Target, a DRBM domain-containing protein from Rhizoctonia solani: MSSTNTTTYRLNPGGDPDDRFDWSEAFETWQQRRRVHVNWTFNPVPASNNWSATVVLAGRTITGEGATKKKAKNNAVMNIERASILS

Starting design, an 89-residue minibinder: SLSPAEQRRIVREVASELVEYAGMLLGDDAPGSEVGAVLNSIRSKARAAGPRSRRIIKRLIREQVRELAPISPKAARVMRQQFAEVLDS

Computed backbone of the complex, before any changes:
């Protein structure tokens, strides 16, 4: 049961439902604790009527899509969590 | 092909739509569907335009990108990328 990756930081350790958890706030809190600055880029995606939000973090390019910039960013942060790249 | 009057109308509409598009890139509230509709409208008008009008449209795009750059270099890059095919045609 013990894992060698126990140093991975979880934004949502309590397992709150995705649509009720403030992903952006949790990610900002992690950034402040680690003194990390990230740069978000937002691109329209006409084929899907979405925005994409993109960030490069820990050598990884993470993207999320959504109907608004805020939703796209939240989806990107969820993908950061799923990638297990935070420390 | 479009008449001279229609060509002038298209250029005026594109000028207005480029300002609207830039505002959507800078703001936080525009739905992706609205941004996509404006982008597609500009692209469609550029494709329908005659050579002189298309040259004017390209200049309008470059001017809008230049005006965006000091406000948001990222938005300026996005705009240039989204219109690359028009600019290269």
């Amino acid at each position: 049961m013990s894992s060698t990756n126990t140093t991975t930081y979880r934004l949502n350790p309590g397992g709150d439902p995705d649509d009720r958890f403030d992903w952006s706030e949790a990610f900002e809190t992690w950034q402040q604790r680690r003194r990390v600055h990230v740069n978000w880029t937002f691109n329209p995606v006409p084929a899907s009527n979405n925005w994409s939000a993109t960030v490069v973090l820990a050598g990884r390019t993470i993207t999320g899509e959504g109907a608004t910039k805020k939703k796209a960013k939240n989806n990107a942060v969820m993908n950061i969590e799923r990638a297990s790249i935070l420390s | 092909s479009l008449s001279p009057a229609e060509q002038r109308r298209i250029v005026r509409e594109v000028a207005s739509e480029l300002v609207e598009y830039a505002g959507m890139l800078l703001g936080d509230d525009a739905p992706g569907s609205e941004v996509g509709a404006v982008l597609n409208s500009i692209r469609s008008k550029a494709r329908a335009a005659g050579p002189r009008s298309r040259r004017i449209i390209k200049r309008l795009i470059r001017e809008q990108v230049r005006e965006l750059a000091p406000i948001s270099p990222k938005a300026a890059r996005v705009m240039r990328q989204q219109f690359a095919e028009v600019l290269d045609s």

The site spans target strand residues Thr41 to Pro44 and Asn49 to Trp51, nearby loops, and the helical Lys69 and Lys70. Binder Leu25 and Val35 rest against target Pro44 and Trp51, while the binder's backbone hydrogen-bonds to target Asn49, Trp51, Ala67 and Lys69. All structures and outcomes here come from computational prediction, and no binding has been measured.

## Variant 1

Alanine goes in place of binder Gly36, a second-helix residue that grazes target Pro46. After this swap, the binder is predicted to bind more tightly, and the variant becomes the running best. Ala36 and binder Leu39 now lie against Pro46, and binder Gln82 against target Pro44, although binder Val78 eases off target Asn43. The added methyl probably covers the proline ring and steadies the helix.

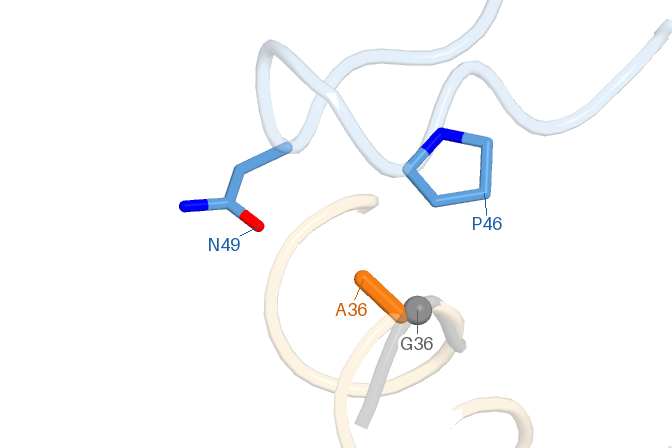
Alanine in place of Gly36 near Pro46 and Asn49, with the old side chain gray, the new one orange and target residues blue. In every panel, a dashed line is a polar contact in that particular model; only those that persist from model to model count as bonds in the text.

## Variant 2

The fourth helix takes tyrosine in place of Val78 and arginine in place of Gln81. The valine skims target Phe42, Asn43 and Pro44, and the glutamine skims Asn43. Once these swaps are made, predicted binding is far weaker. No reliable complex emerges; the larger side chains may crowd the target strand.

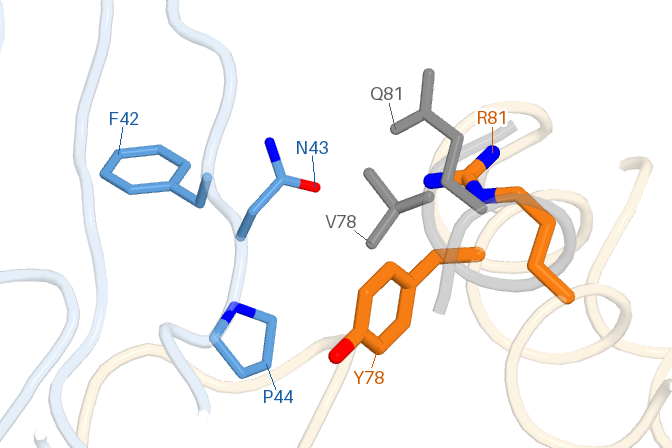
Tyrosine in place of Val78 and arginine in place of Gln81, with target Phe42, Asn43 and Pro44.

## Variant 3

Tryptophan goes in place of Ala36, which sits against target Pro46, and asparagine in place of Val78, at the edge of target Phe42 to Pro44. The short version: much worse predicted binding. The binder's position becomes uncertain. The indole may be too large, or the amide too polar beside Pro44.

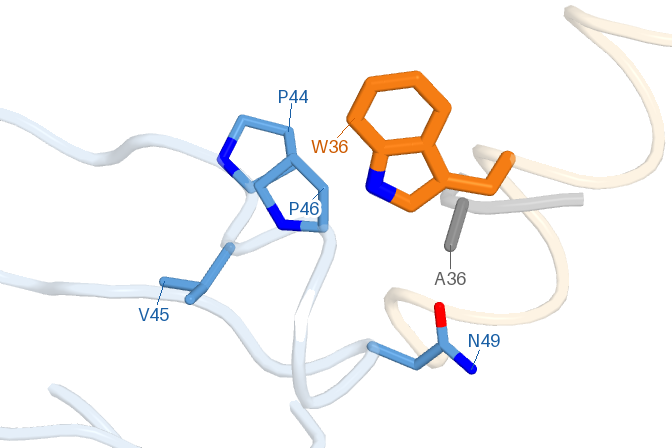
Tryptophan in place of Ala36, with target Pro44, Val45, Pro46 and Asn49.

## Variant 4

Serine goes in place of Met24, a first-helix residue brushing target Trp51 and Lys69. After this swap, the binder is predicted to bind far more loosely. Ser24 brushes the same residues, binder Lys74 gains a hydrogen bond to target Asn39, and Val78 returns to target Asn43, so contacts do not explain the loss. Serine, small and less suited to helices, may weaken the binder's own structure.

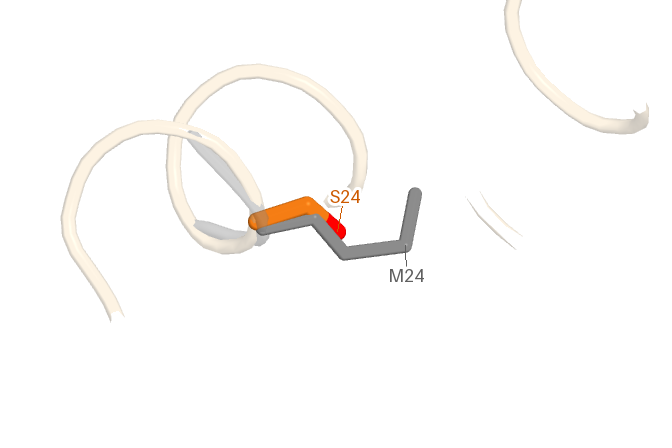
Serine in place of Met24, with no target residue near enough to draw.

## Variant 5

Leucine goes in place of loop residue Ala30, whose backbone hydrogen-bonds to target Trp51, and proline in place of Ala36, against target Pro46. With both swaps, the binder is expected to hold the target much less tightly. Its placement is unresolved. Proline may distort the second helix, or leucine may crowd the loop.

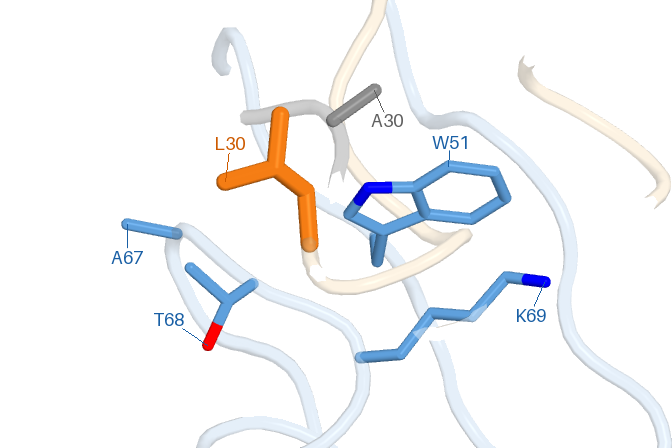
Leucine in place of Ala30, overlaid on the earlier design's pose, with target Trp51, Ala67, Thr68 and Lys69.

## Variant 6

This variant has arginine in place of Asp28, asparagine in place of Ser33 and arginine in place of Lys74. Asp28 grazes target Lys69, Ser33 lies against target Asn49 and shares a backbone hydrogen bond with it, and Lys74 bonds to the backbone of target Trp40. In brief: much worse computed binding. No dependable arrangement is found. Positive charge near Lys69 is one possible cause, and extra bulk at 33 or 74 another.

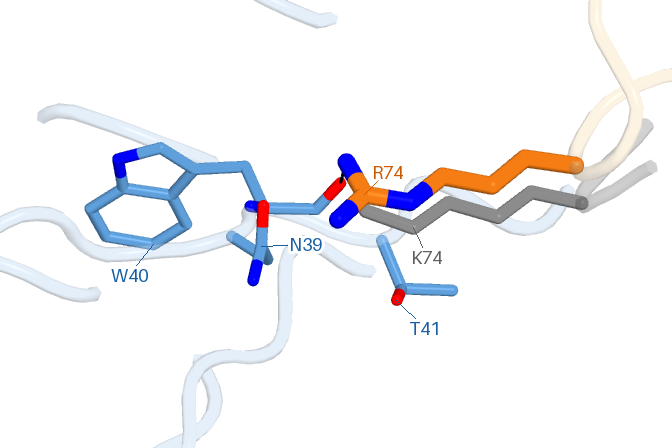
Arginine in place of Lys74, with target Asn39, Trp40 and Thr41.

## Variant 7

Leucine goes in place of Met24, which brushes target Trp51 and Lys69, and threonine in place of Ala36, against target Pro46. After these swaps, the binder is expected to bind more tightly, and both carry forward. Leu24 brushes only Trp51, Thr36 stays against Pro46, and binder Lys74 adds a hydrogen bond to target Asn39. Leucine preserves a helix-friendly hydrophobic group and threonine may cover the proline better, but their contributions cannot be separated.

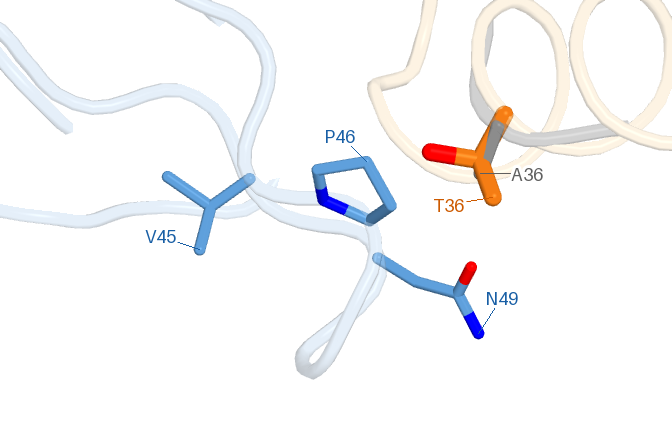
Threonine in place of Ala36, with target Val45, Pro46 and Asn49.

## Variant 8

Leucine goes in place of first-helix Ile10, which has no lasting target contact, and serine in place of Thr36, against target Pro46. Once both are introduced, predicted binding is weaker than for the running best. Ser36 still meets Pro46 and Leu10 stays clear of the target, leaving no obvious cause. The missing threonine methyl or altered packing within the binder could be responsible.

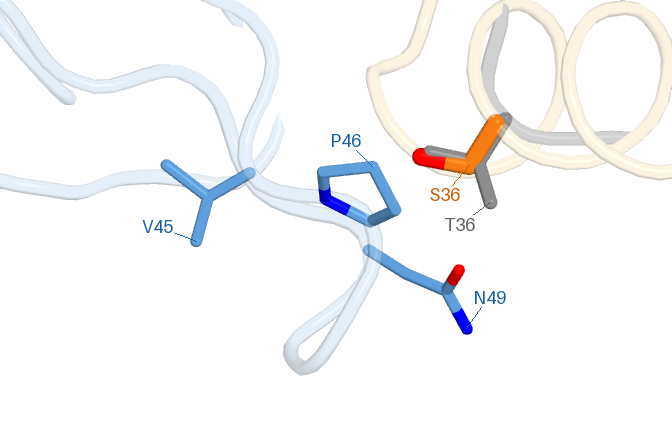
Serine in place of Thr36, with target Val45, Pro46 and Asn49.

## Variant 9

The swaps are arginine in place of Gly27, alanine in place of Ser33 and valine in place of Asn40. Gly27 makes a backbone hydrogen bond to target Lys69, Ser33 holds target Asn49, and Asn40 has no regular target partner. The short version: better predicted binding, and all three join the running best. Arg27 loses the bond and only grazes Lys69, Ala33 keeps both the packing and the backbone bond with Asn49, and Val40 stays off the target. These contacts do not explain the gain, though alanine may stabilize the second helix.

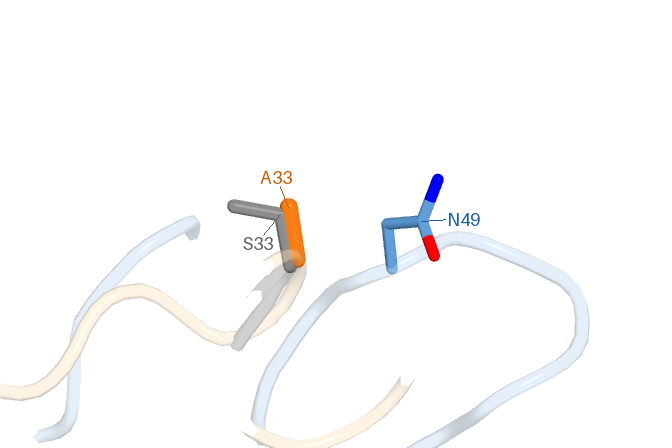
Alanine in place of Ser33, with target Asn49.

## Variant 10

Phenylalanine goes in place of both Gln81, which skims target Asn43, and Gln82, now only lightly touching target Pro44 and Pro46. After these swaps, the binder is predicted to bind more tightly, and both are kept. Phe82 settles against both prolines, while Phe81 makes no consistent target contact. Aromatic rings pair well with proline, so Phe82 is the likelier contributor, although it is not tested alone.

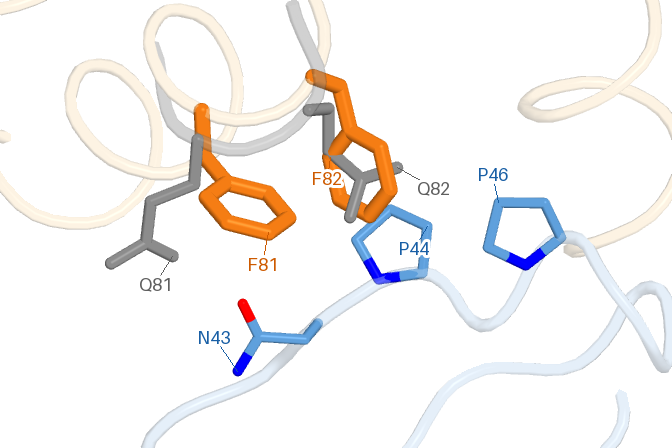
Phenylalanine in place of Gln81 and Gln82, with target Asn43, Pro44 and Pro46.

## Variant 11

Tryptophan goes in place of Leu26, a first-helix residue grazing target Lys69, and threonine in place of Val78, which now rests on target Pro44. With this pair, modelled binding is much looser. Trp26 still grazes Lys69, and Thr78 keeps Pro44 while hydrogen-bonding to target Asn43. However, binder Asp28 loses a backbone bond to target Lys70, suggesting that the bulky tryptophan may shift the adjoining loop.

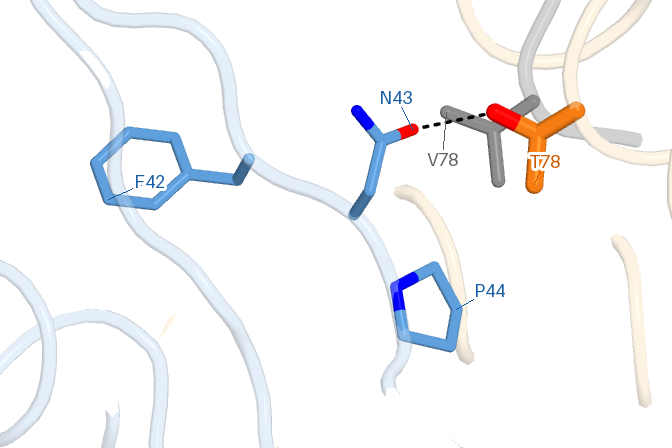
Threonine in place of Val78, with target Phe42, Asn43 and Pro44.

## Variant 12

This variant has valine in place of Leu26, leucine in place of Asp29 and leucine in place of Lys74. Leu26 and Asp29 lightly touch target Lys69 and Thr68, respectively, and Lys74 hydrogen-bonds to target Asn39 and the Trp40 backbone. In short: far worse predicted binding. The complex cannot be placed with confidence. Leucine cannot make the lysine's side-chain bonds, though the other swaps may also contribute.

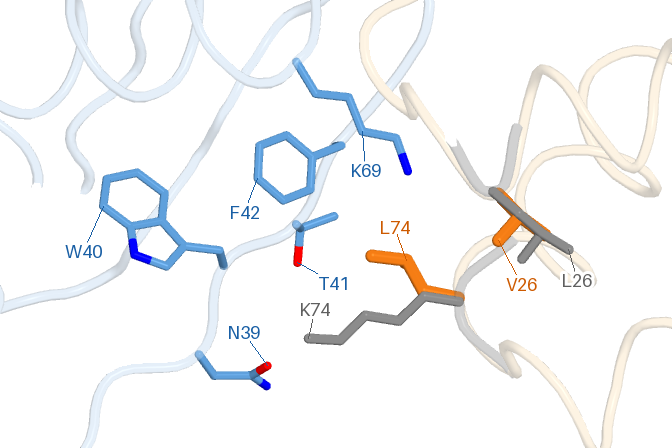
Leucine in place of Lys74 and valine in place of Leu26, overlaid on the earlier design's pose, with target Asn39 to Phe42 and Lys69.

## Variant 13

Lysine goes in place of Asp29, a loop residue skimming target Thr68, and threonine in place of Ala33, against target Asn49. After these swaps, the binder is expected to bind far more loosely, with no trustworthy docking position. The charge reversal may be unwelcome near the target's lysines, or branched threonine may hinder the backbone's approach to Asn49.

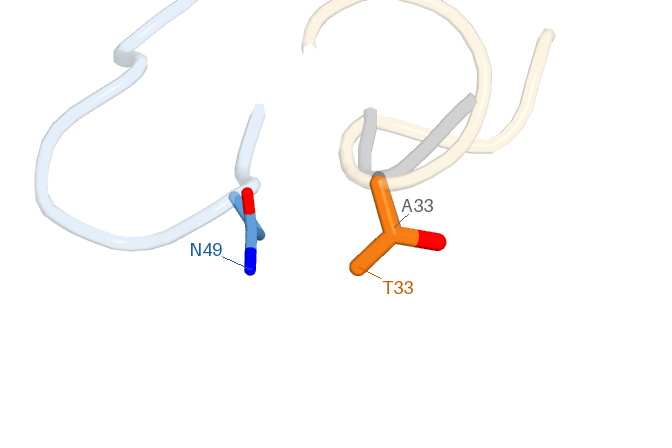
Threonine in place of Ala33, overlaid on the earlier design's pose, with target Asn49.

## Variant 14

Lysine goes in place of Ala33, against target Asn49, and phenylalanine in place of Val78, against target Pro44. Once both are present, predicted binding is much weaker. Lys33 keeps the backbone bond to Asn49 but loses the packing. Phe78 covers target Asn43 and Pro44, and binder Thr36 hydrogen-bonds to Asn49, yet binder Leu25 pulls away from target Trp51. The larger side chains may push the binder out of its close fit.

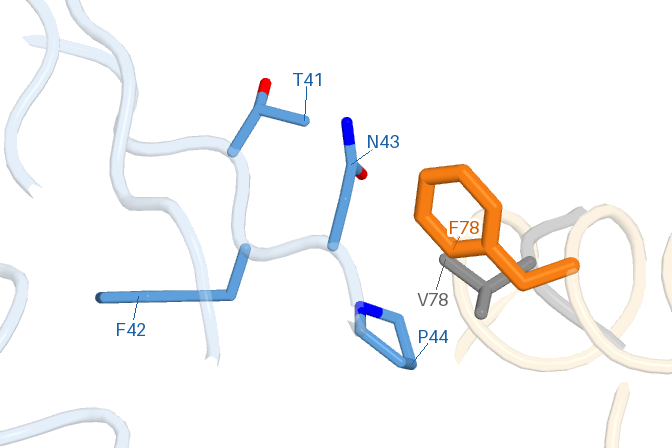
Phenylalanine in place of Val78, with target Thr41 to Pro44.

## Variant 15

Serine goes in place of Leu24, which brushes target Trp51, and asparagine in place of loop residue Pro31, which skims target Trp51, Ala67 and Thr68. The short version: much worse modelled binding. Contacts barely change, with Ser24 also grazing target Lys69 and Asn31 leaving Thr68. Serine at 24 was costly alone in variant 4, and losing proline may additionally loosen the loop.

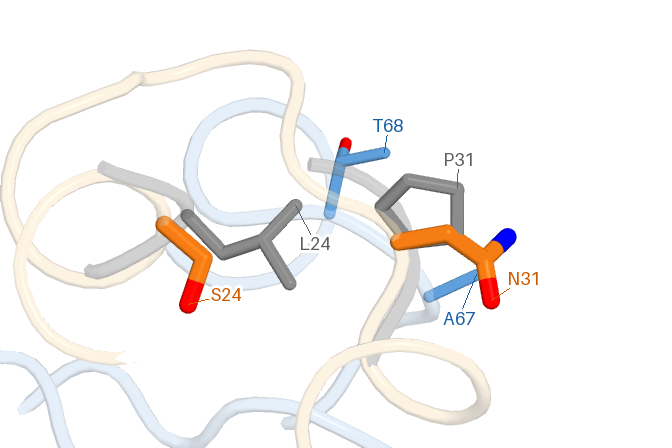
Asparagine in place of Pro31 and serine in place of Leu24, with target Ala67 and Thr68.

## Variant 16

Arginine goes in place of Ala30, backbone-bonded to target Trp51, and alanine in place of Val78, against target Pro44. After these swaps, the binder is predicted to bind far more loosely, and its position is again uncertain. Arginine may crowd the loop, or alanine may leave Pro44 underpacked.

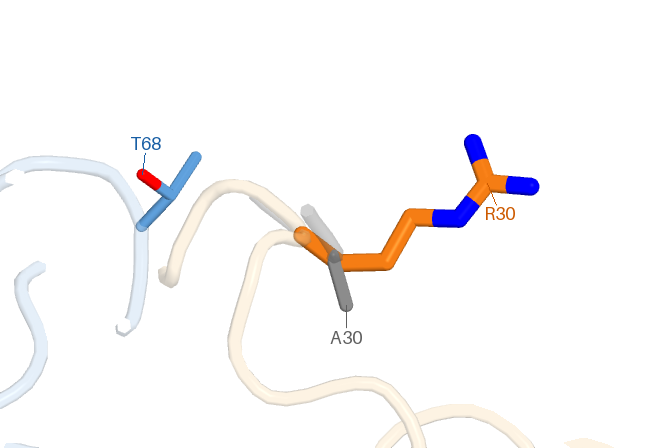
Arginine in place of Ala30, overlaid on the earlier design's pose, with target Thr68.

## The overall best and what the target favors

The best design is variant 10: SLSPAEQRRIVREVASELVEYAGLLLRDDAPGAEVTAVLVSIRSKARAAGPRSRRIIKRLIREQVRELAPISPKAARVMRFFFAEVLDS

It carries Leu24, Arg27, Ala33, Thr36, Val40, Phe81 and Phe82. Its interface is modelled with confidence, and it is predicted to bind far better than the starting design.

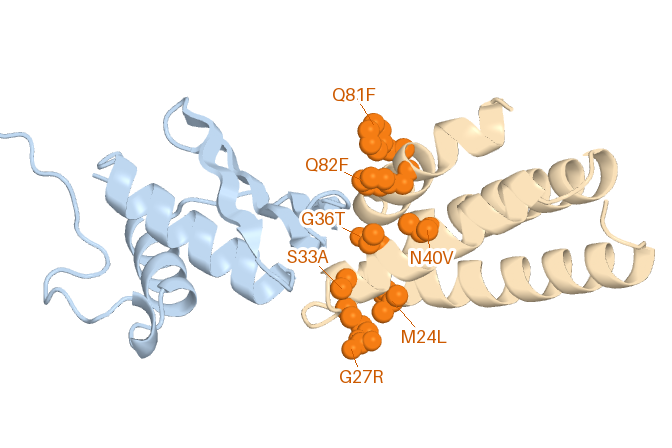
The final complex, with the target pale blue, the binder pale orange and side chains that differ from the start as orange spheres.

The predictions favor nonpolar cover for the target's rings: binder Leu25 on Trp51, Val35 on Trp51 and Pro44, Val78 on Pro44, a small methyl-bearing residue at 36 on Pro46, and aromatic Phe82 across both prolines. They also favor a close backbone fit, with binder Leu25 bonding to target Lys69, Asp28 to Lys69 and Lys70, Ala30 to Trp51, Gly32 to Ala67 and Ala33 to Asn49. Small side chains at 30 and 33 appear to suit that fit. Binder Lys74 supplies hydrogen bonds to target Asn39 and Trp40, and position 24 does well with leucine.

The clearest thing to avoid is serine at 24. Larger residues at 30 or 33, tryptophan or proline at 36, and replacements of Leu26, Asp29, Lys74 or Val78 all accompany large predicted losses, but only alongside other swaps, so each remains a tentative warning.